# Binding a Cell Wall Surface Anchor Family Protein

How does a small protein grip a surface that mixes exposed backbone, charged side chains and nonpolar rings? Polar groups that give up water need new hydrogen-bond partners, while nonpolar ones need neighbours of matching shape. That is the problem an 88-residue minibinder faces on our target, a cell wall surface anchor family protein. The structures here, and the effect of every swap, are computed predictions rather than measurements.

Target sequence: MPIERWAVVSRNGEAGWCGRRKHQVVSHRGSLFLLGGFTSGGVLGTAGAGRNANLHDVWKSTDGAAWVRLLEHAPWSGRDGHAALTHNGAIFLMGGTQDPRNNFSDVWRSVNGKDWVQSACWAA

Starting binder: DPGAFRTDVEIYQDSPNDLRLIASLFNKNGNPVQKASKSIDLLEEGVTAKTVTEDILVRAFRKILDIFKSNYKISEEKLVKDFKKQLQ

In the starting model, the binder's third strand runs along target D115 to Q118, pairing backbone to backbone. Its first and second strands reach target L71, H73, P75 and K114, and its first helix rests against target V117. Each variant is built on the best design so far and compared with it. Residues belong to the binder unless marked as the target's.

## The face of the binder's sheet

Q: What happens when D18E, K35T and S37D are made together?

A: The modelled interface deteriorates sharply, and the starting design stays. D18 originally forms a salt bridge with target K114, K35 lies against target P75, W108 and Q118, and S37 hydrogen-bonds to the backbone of target W116. The variant cannot be placed reliably. Threonine may lack lysine's reach, and aspartate may sit poorly beside backbone carbonyls, but the effects are not separated.

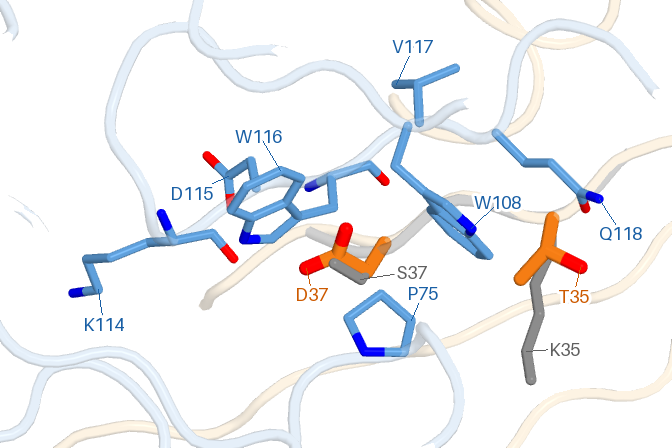
K35T and S37D overlaid on the earlier pose near target P75, W108, W116 and Q118, with old side chains gray, new ones orange and target residues blue. Each close-up shows one of several predicted models, with close polar atoms joined by dashes; only those that persist from model to model count as bonds in the text.

Q: How does an aromatic ring on the second strand, I22F, fare?

A: This single swap makes the modelled interface far worse and is dropped. I22 rests against target P75, whereas the variant has no dependable binding position. Both side chains are hydrophobic, so the likely difficulty is the ring's size or shape.

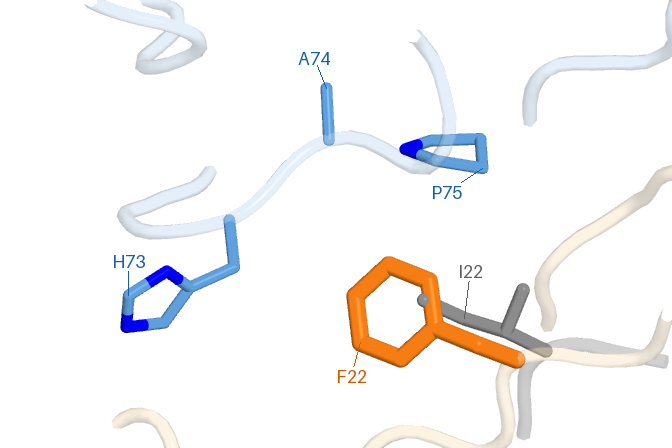
I22F beside target H73, A74 and P75.

Q: What about D14I on the first strand with R62K on the first helix?

A: There is a large deterioration in the modelled interface, so neither is kept. D14 only brushes target L70 to H73, and R62 makes no lasting contact. Such faint contacts do not explain why the variant's placement becomes uncertain.

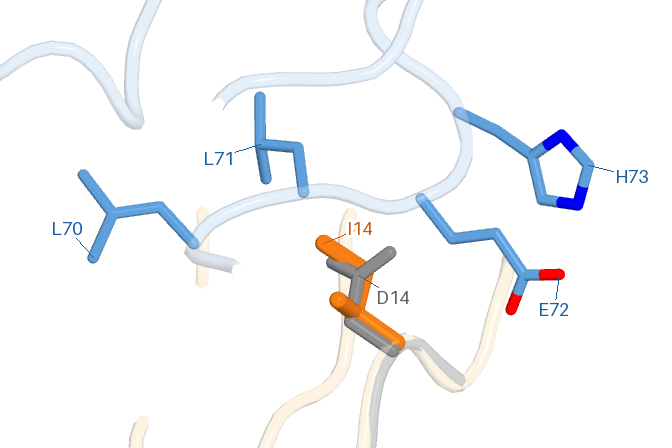
D14I overlaid on the earlier pose beside target L70 to H73.

Q: Suppose we combine D18G, R20K and K35N?

A: The modelled interface deteriorates severely, and the start remains best. R20 ordinarily touches target L71 and hydrogen-bonds to the backbone of target H73; the variant's contacts cannot be read with confidence. Glycine cannot form the salt bridge to target K114, and asparagine offers less hydrocarbon than lysine for packing. Either loss could contribute.

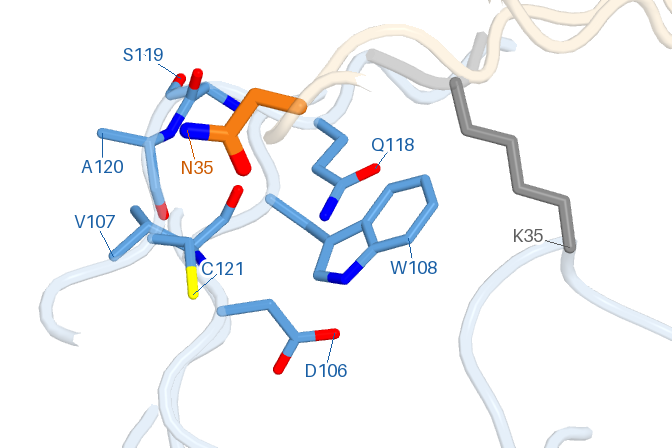
K35N overlaid on the earlier pose near target W108 and Q118 to C121.

Q: Where do Y12K, D18A and K38I, one on each strand, take us?

A: To a far poorer modelled interface, so all are discarded. The swaps remove the ring against target H73, the charge paired with target K114 and the lysine beside target D115. No trustworthy arrangement emerges, perhaps because packing and charge matching suffer together.

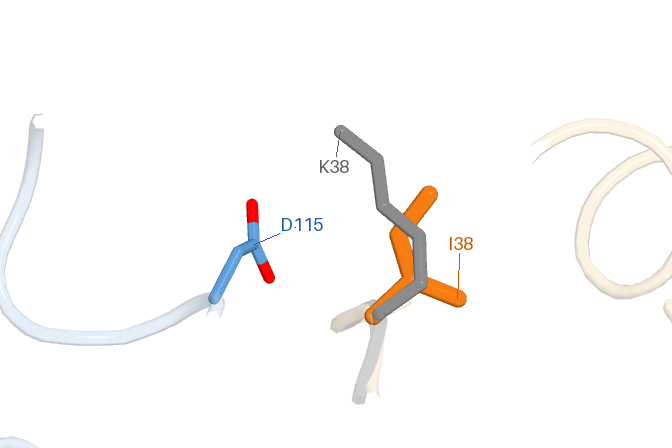
K38I overlaid on the earlier pose beside target D115.

Q: And what follows from D1L, R20S and V33Q?

A: The modelled interface improves, making this the best design so far. S20 gives up arginine's hydrogen bond to target H73 and merely grazes target L71. Q33 gains a faint contact with target A120, while position 1 stays out of steady contact. Elsewhere, S39 gains a hydrogen bond to the backbone of target K114. A smaller residue at 20 may let the sheet settle differently, but no swap can claim the gain alone.

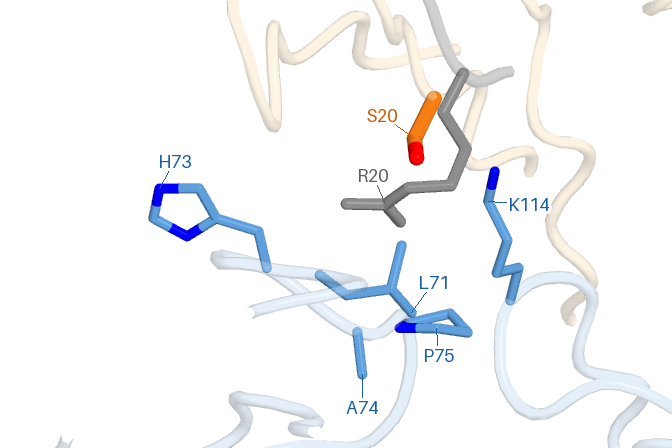
R20S near target L71, H73, P75 and K114.

Q: What does a flexible hydrophobic side chain do, in I22M?

A: The modelled interface deteriorates, and isoleucine stays. M22 still lies against target P75, so no lost contact accounts for the result. Taken with I22F, it suggests that this spot prefers isoleucine's compact, branched shape to a longer or bulkier one.

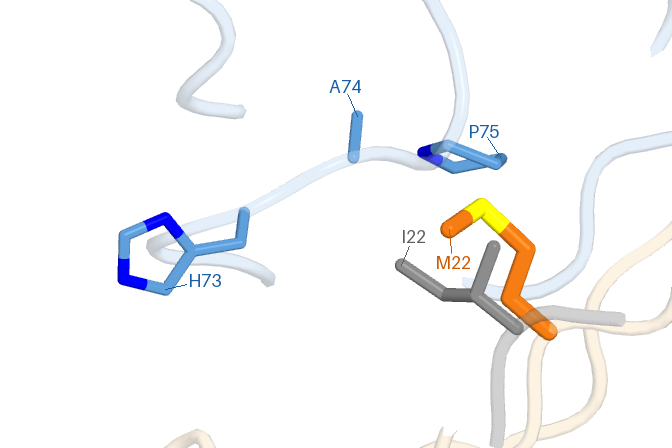
I22M beside target H73, A74 and P75.

## The paired strand and its flanks

Q: Does removing a hydroxyl from a binder loop, with Y72F, matter?

A: The modelled interface is essentially unchanged, and the swap is not adopted. Y72 only skims target A120, and F72 has no persistent contact, so in this design little is gained or lost.

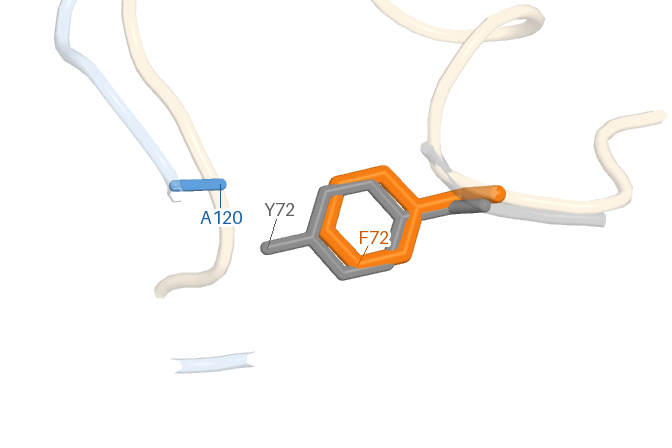
Y72F near target A120.

Q: What if one third-strand residue shrinks and another grows, with K35A and S39Y?

A: A steep deterioration of the modelled interface follows, and both are rejected. K35 hydrogen-bonds to the backbone of target P75 and lies against that proline and target W108. S39 hydrogen-bonds to target K114 and D115. The variant finds no reliable position; alanine presumably leaves a gap, while tyrosine may crowd the paired strands.

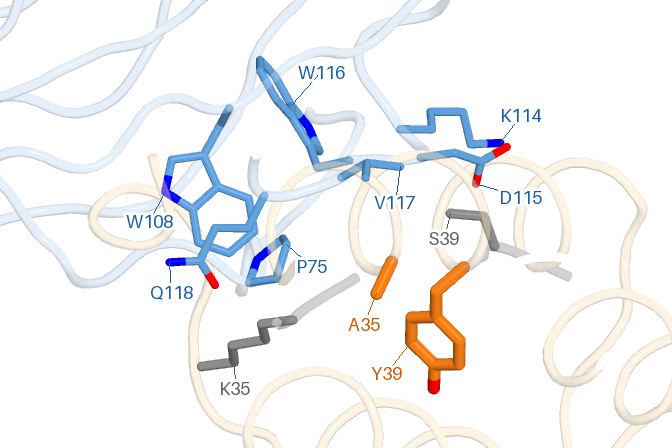
K35A and S39Y overlaid on the earlier pose near target P75, W108 and K114 to Q118.

Q: What comes of adding one methylene group, in D14E?

A: The modelled interface improves, and E14 is carried forward. D14 touches target L71 and hydrogen-bonds to the backbone of target E72. Glutamate keeps these contacts, adds packing against target E72 and H73, and hydrogen-bonds to both the backbone and the side chain of that histidine. The extra reach apparently outweighs the cost of approaching the negative charge of target E72.

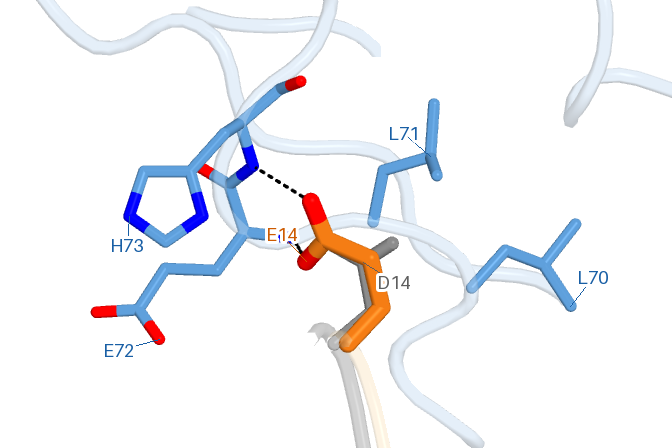
D14E beside target L70 to H73.

Q: How about a charge reversal, D8K, together with Q33V?

A: The modelled interface holds about level, so neither is taken up. Position 8 has no steady contact with either charge, and V33, like Q33, only brushes target A120. E14 loses both its packing against target E72 and the close approach of like charges, changes that may offset each other.

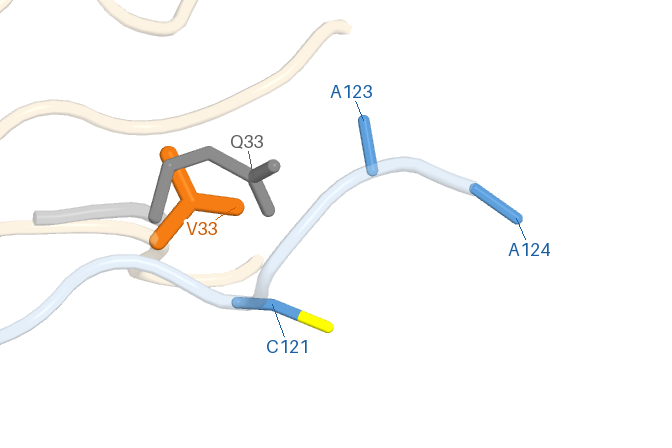
Q33V near target C121, A123 and A124.

Q: What do the histidines of Y12H, S37H and I67H bring?

A: They bring a major deterioration of the modelled interface and are left behind. Y12 normally meets target H73, S37 sits against target P75, and I67 covers target V117. The variant's placement is unreliable. Histidine may be too large at 37 or too polar at 67, though we cannot tell which swap matters.

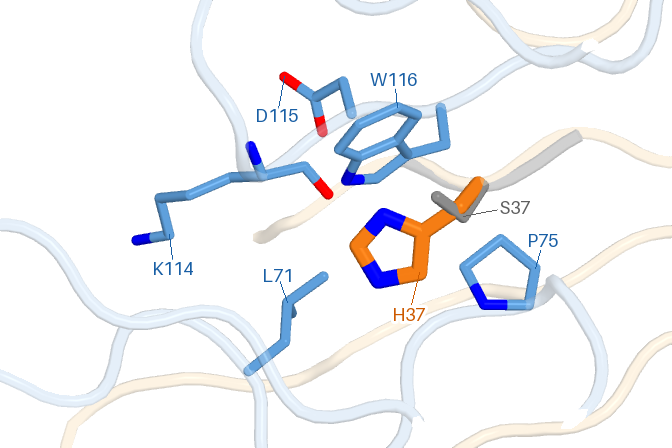
S37H near target L71, P75 and K114 to W116.

Q: How does the site respond to E14Y, K35F and S39D?

A: The modelled interface deteriorates greatly, leaving the best design so far in place. No credible docking remains to inspect. Tyrosine is unlikely to copy the hydrogen bonds from E14 to target E72 and H73, and phenylalanine's side chain cannot donate one to target P75. Aspartate at 39 would also put a negative charge beside target D115. Any of these could hurt.

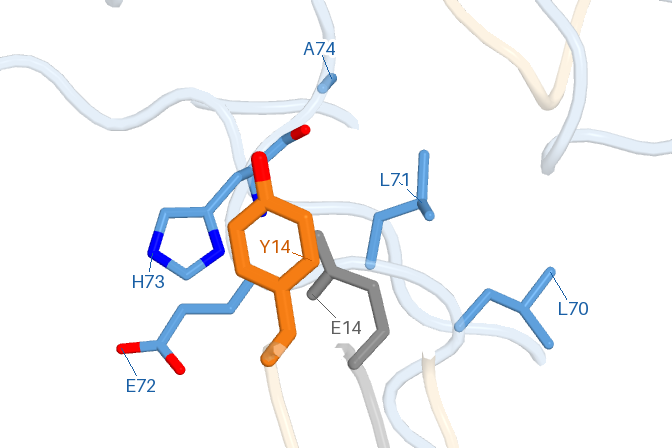
E14Y overlaid on the earlier pose beside target L70 to A74.

## The target's loops around H73 and A120

Q: What happens when Q33V is paired with D82N on the second helix?

A: There is no appreciable change in the modelled interface, and the pair is set aside. Either residue at 33 lightly touches target A120 and C121, and neither residue at 82 engages the target steadily.

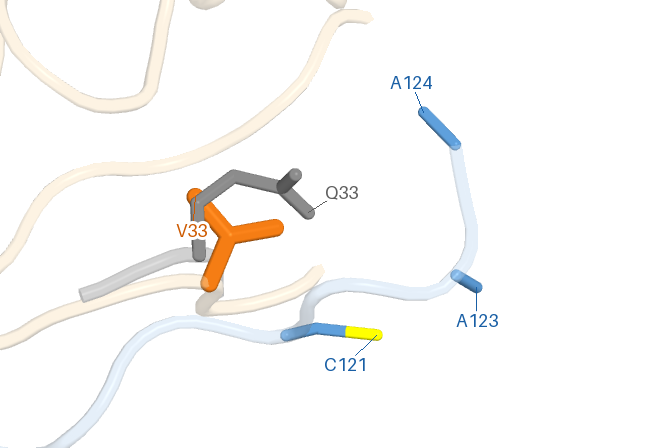
Q33V beside target C121, A123 and A124.

Q: What would you expect of E14K, I22Y and K38P?

A: The modelled interface ends up much worse, and none is retained. The swaps reverse the charge facing target H73, enlarge the residue against target P75 and remove the salt bridge that K38 now makes with target D115. Proline also tends to distort strands. With the binder's position uncertain, the causes stay mixed, although I22F makes the ring at 22 a plausible contributor.

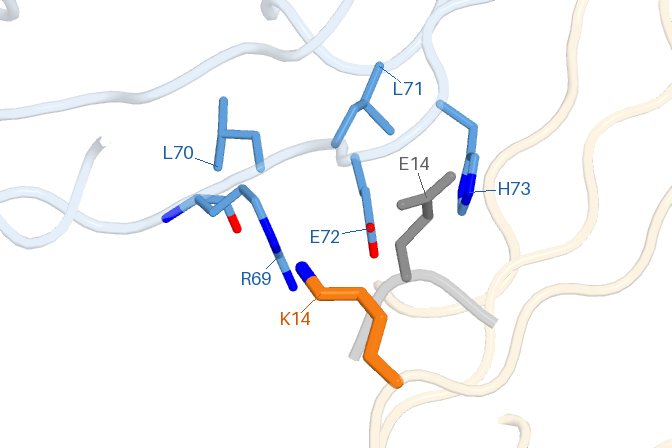
E14K overlaid on the earlier pose beside target R69 to H73.

Q: Does Y12F, which removes a first-strand hydroxyl, make a difference?

A: The modelled interface stays much the same, and tyrosine remains. F12 rests against target H73 just as Y12 does, suggesting that the ring supplies the contact and the hydroxyl adds little.

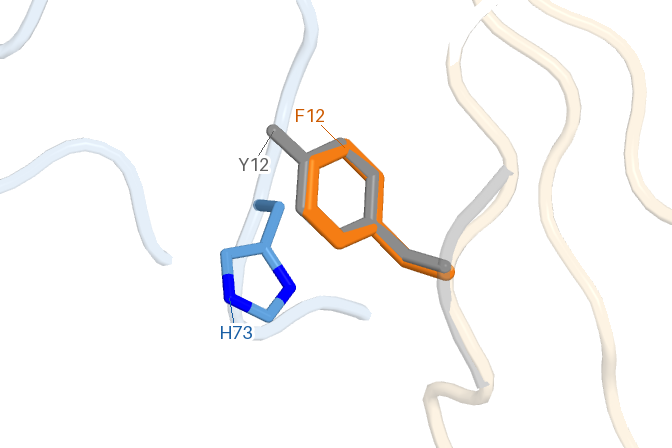
Y12F beside target H73.

Q: What if Q33V and Y72F are made together?

A: The modelled interface improves, and both join the best design so far. Where Q33 made only glancing contact, V33 forms a backbone-to-backbone hydrogen bond with target C121. F72 keeps the packing that Y72 now has against target A120 and adds target W122, while K35 regains packing against target Q118.

Valine favors strands and may extend the pairing as phenylalanine settles against the same loop. Their earlier neutral outcomes suggest cooperation, but Y72F was tested alone only before D14E, so that remains an inference.

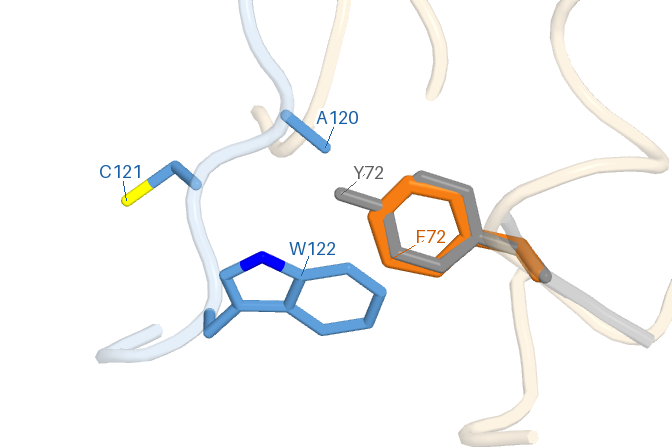
Y72F beside target A120, C121 and W122.

Q: How do the more hydrophobic side chains of Y12L, Q34L and N71F fare?

A: The modelled interface deteriorates heavily, and the swaps are dropped. Beforehand, Y12 meets target H73, Q34 hydrogen-bonds to the backbone of target Q118, and N71 fits against target A120 and W122. Afterwards no placement is convincing. Losing the ring, losing the hydrogen bond or crowding the loop could each play a part.

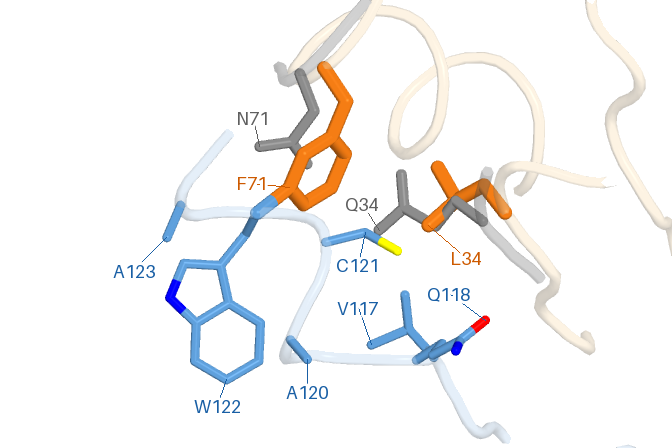
Q34L and N71F overlaid on the earlier pose near target V117, Q118, A120 and W122.

## The interface as a whole

The overall best is the variant that combines Q33V with Y72F, and its modelled interface is confidently predicted and far better than the starting one. It differs from the start by D1L, D14E, R20S and Y72F, since position 33 has returned to valine.

Final binder: LPGAFRTDVEIYQESPNDLSLIASLFNKNGNPVQKASKSIDLLEEGVTAKTVTEDILVRAFRKILDIFKSNFKISEEKLVKDFKKQLQ

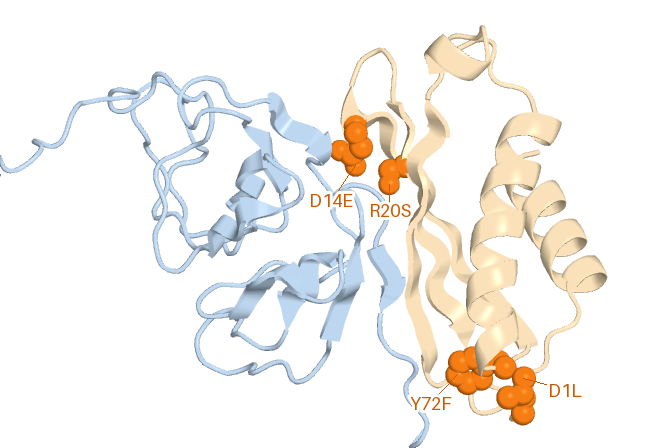
The final complex, with the target pale blue, the binder pale orange and side chains that differ from the start as orange spheres.

What, then, does this target want? The predictions favor a strand, binder positions 33 to 39, that pairs with the backbone of target W116, Q118 and C121. Along it they favor valine at 33, a hydrogen-bonding glutamine at 34, a long lysine at 35 reaching target P75 and W108, and small polar serines at 37 and 39. These preferences come from combined swaps, as does the case for an acidic residue at 18 facing target K114, so each is tentative.

The single swaps speak more clearly. The predictions favor glutamate's reach at 14 toward target E72 and H73 and a compact, branched isoleucine at 22 against target P75, and they accept either tyrosine or phenylalanine at 12. In the company of V33, they also favor phenylalanine at 72 against target A120 and W122.

They argue against longer or aromatic side chains at 22 and, less directly, against replacing K35, adding bulk or negative charge at 37 and 39, or putting proline into the paired strand.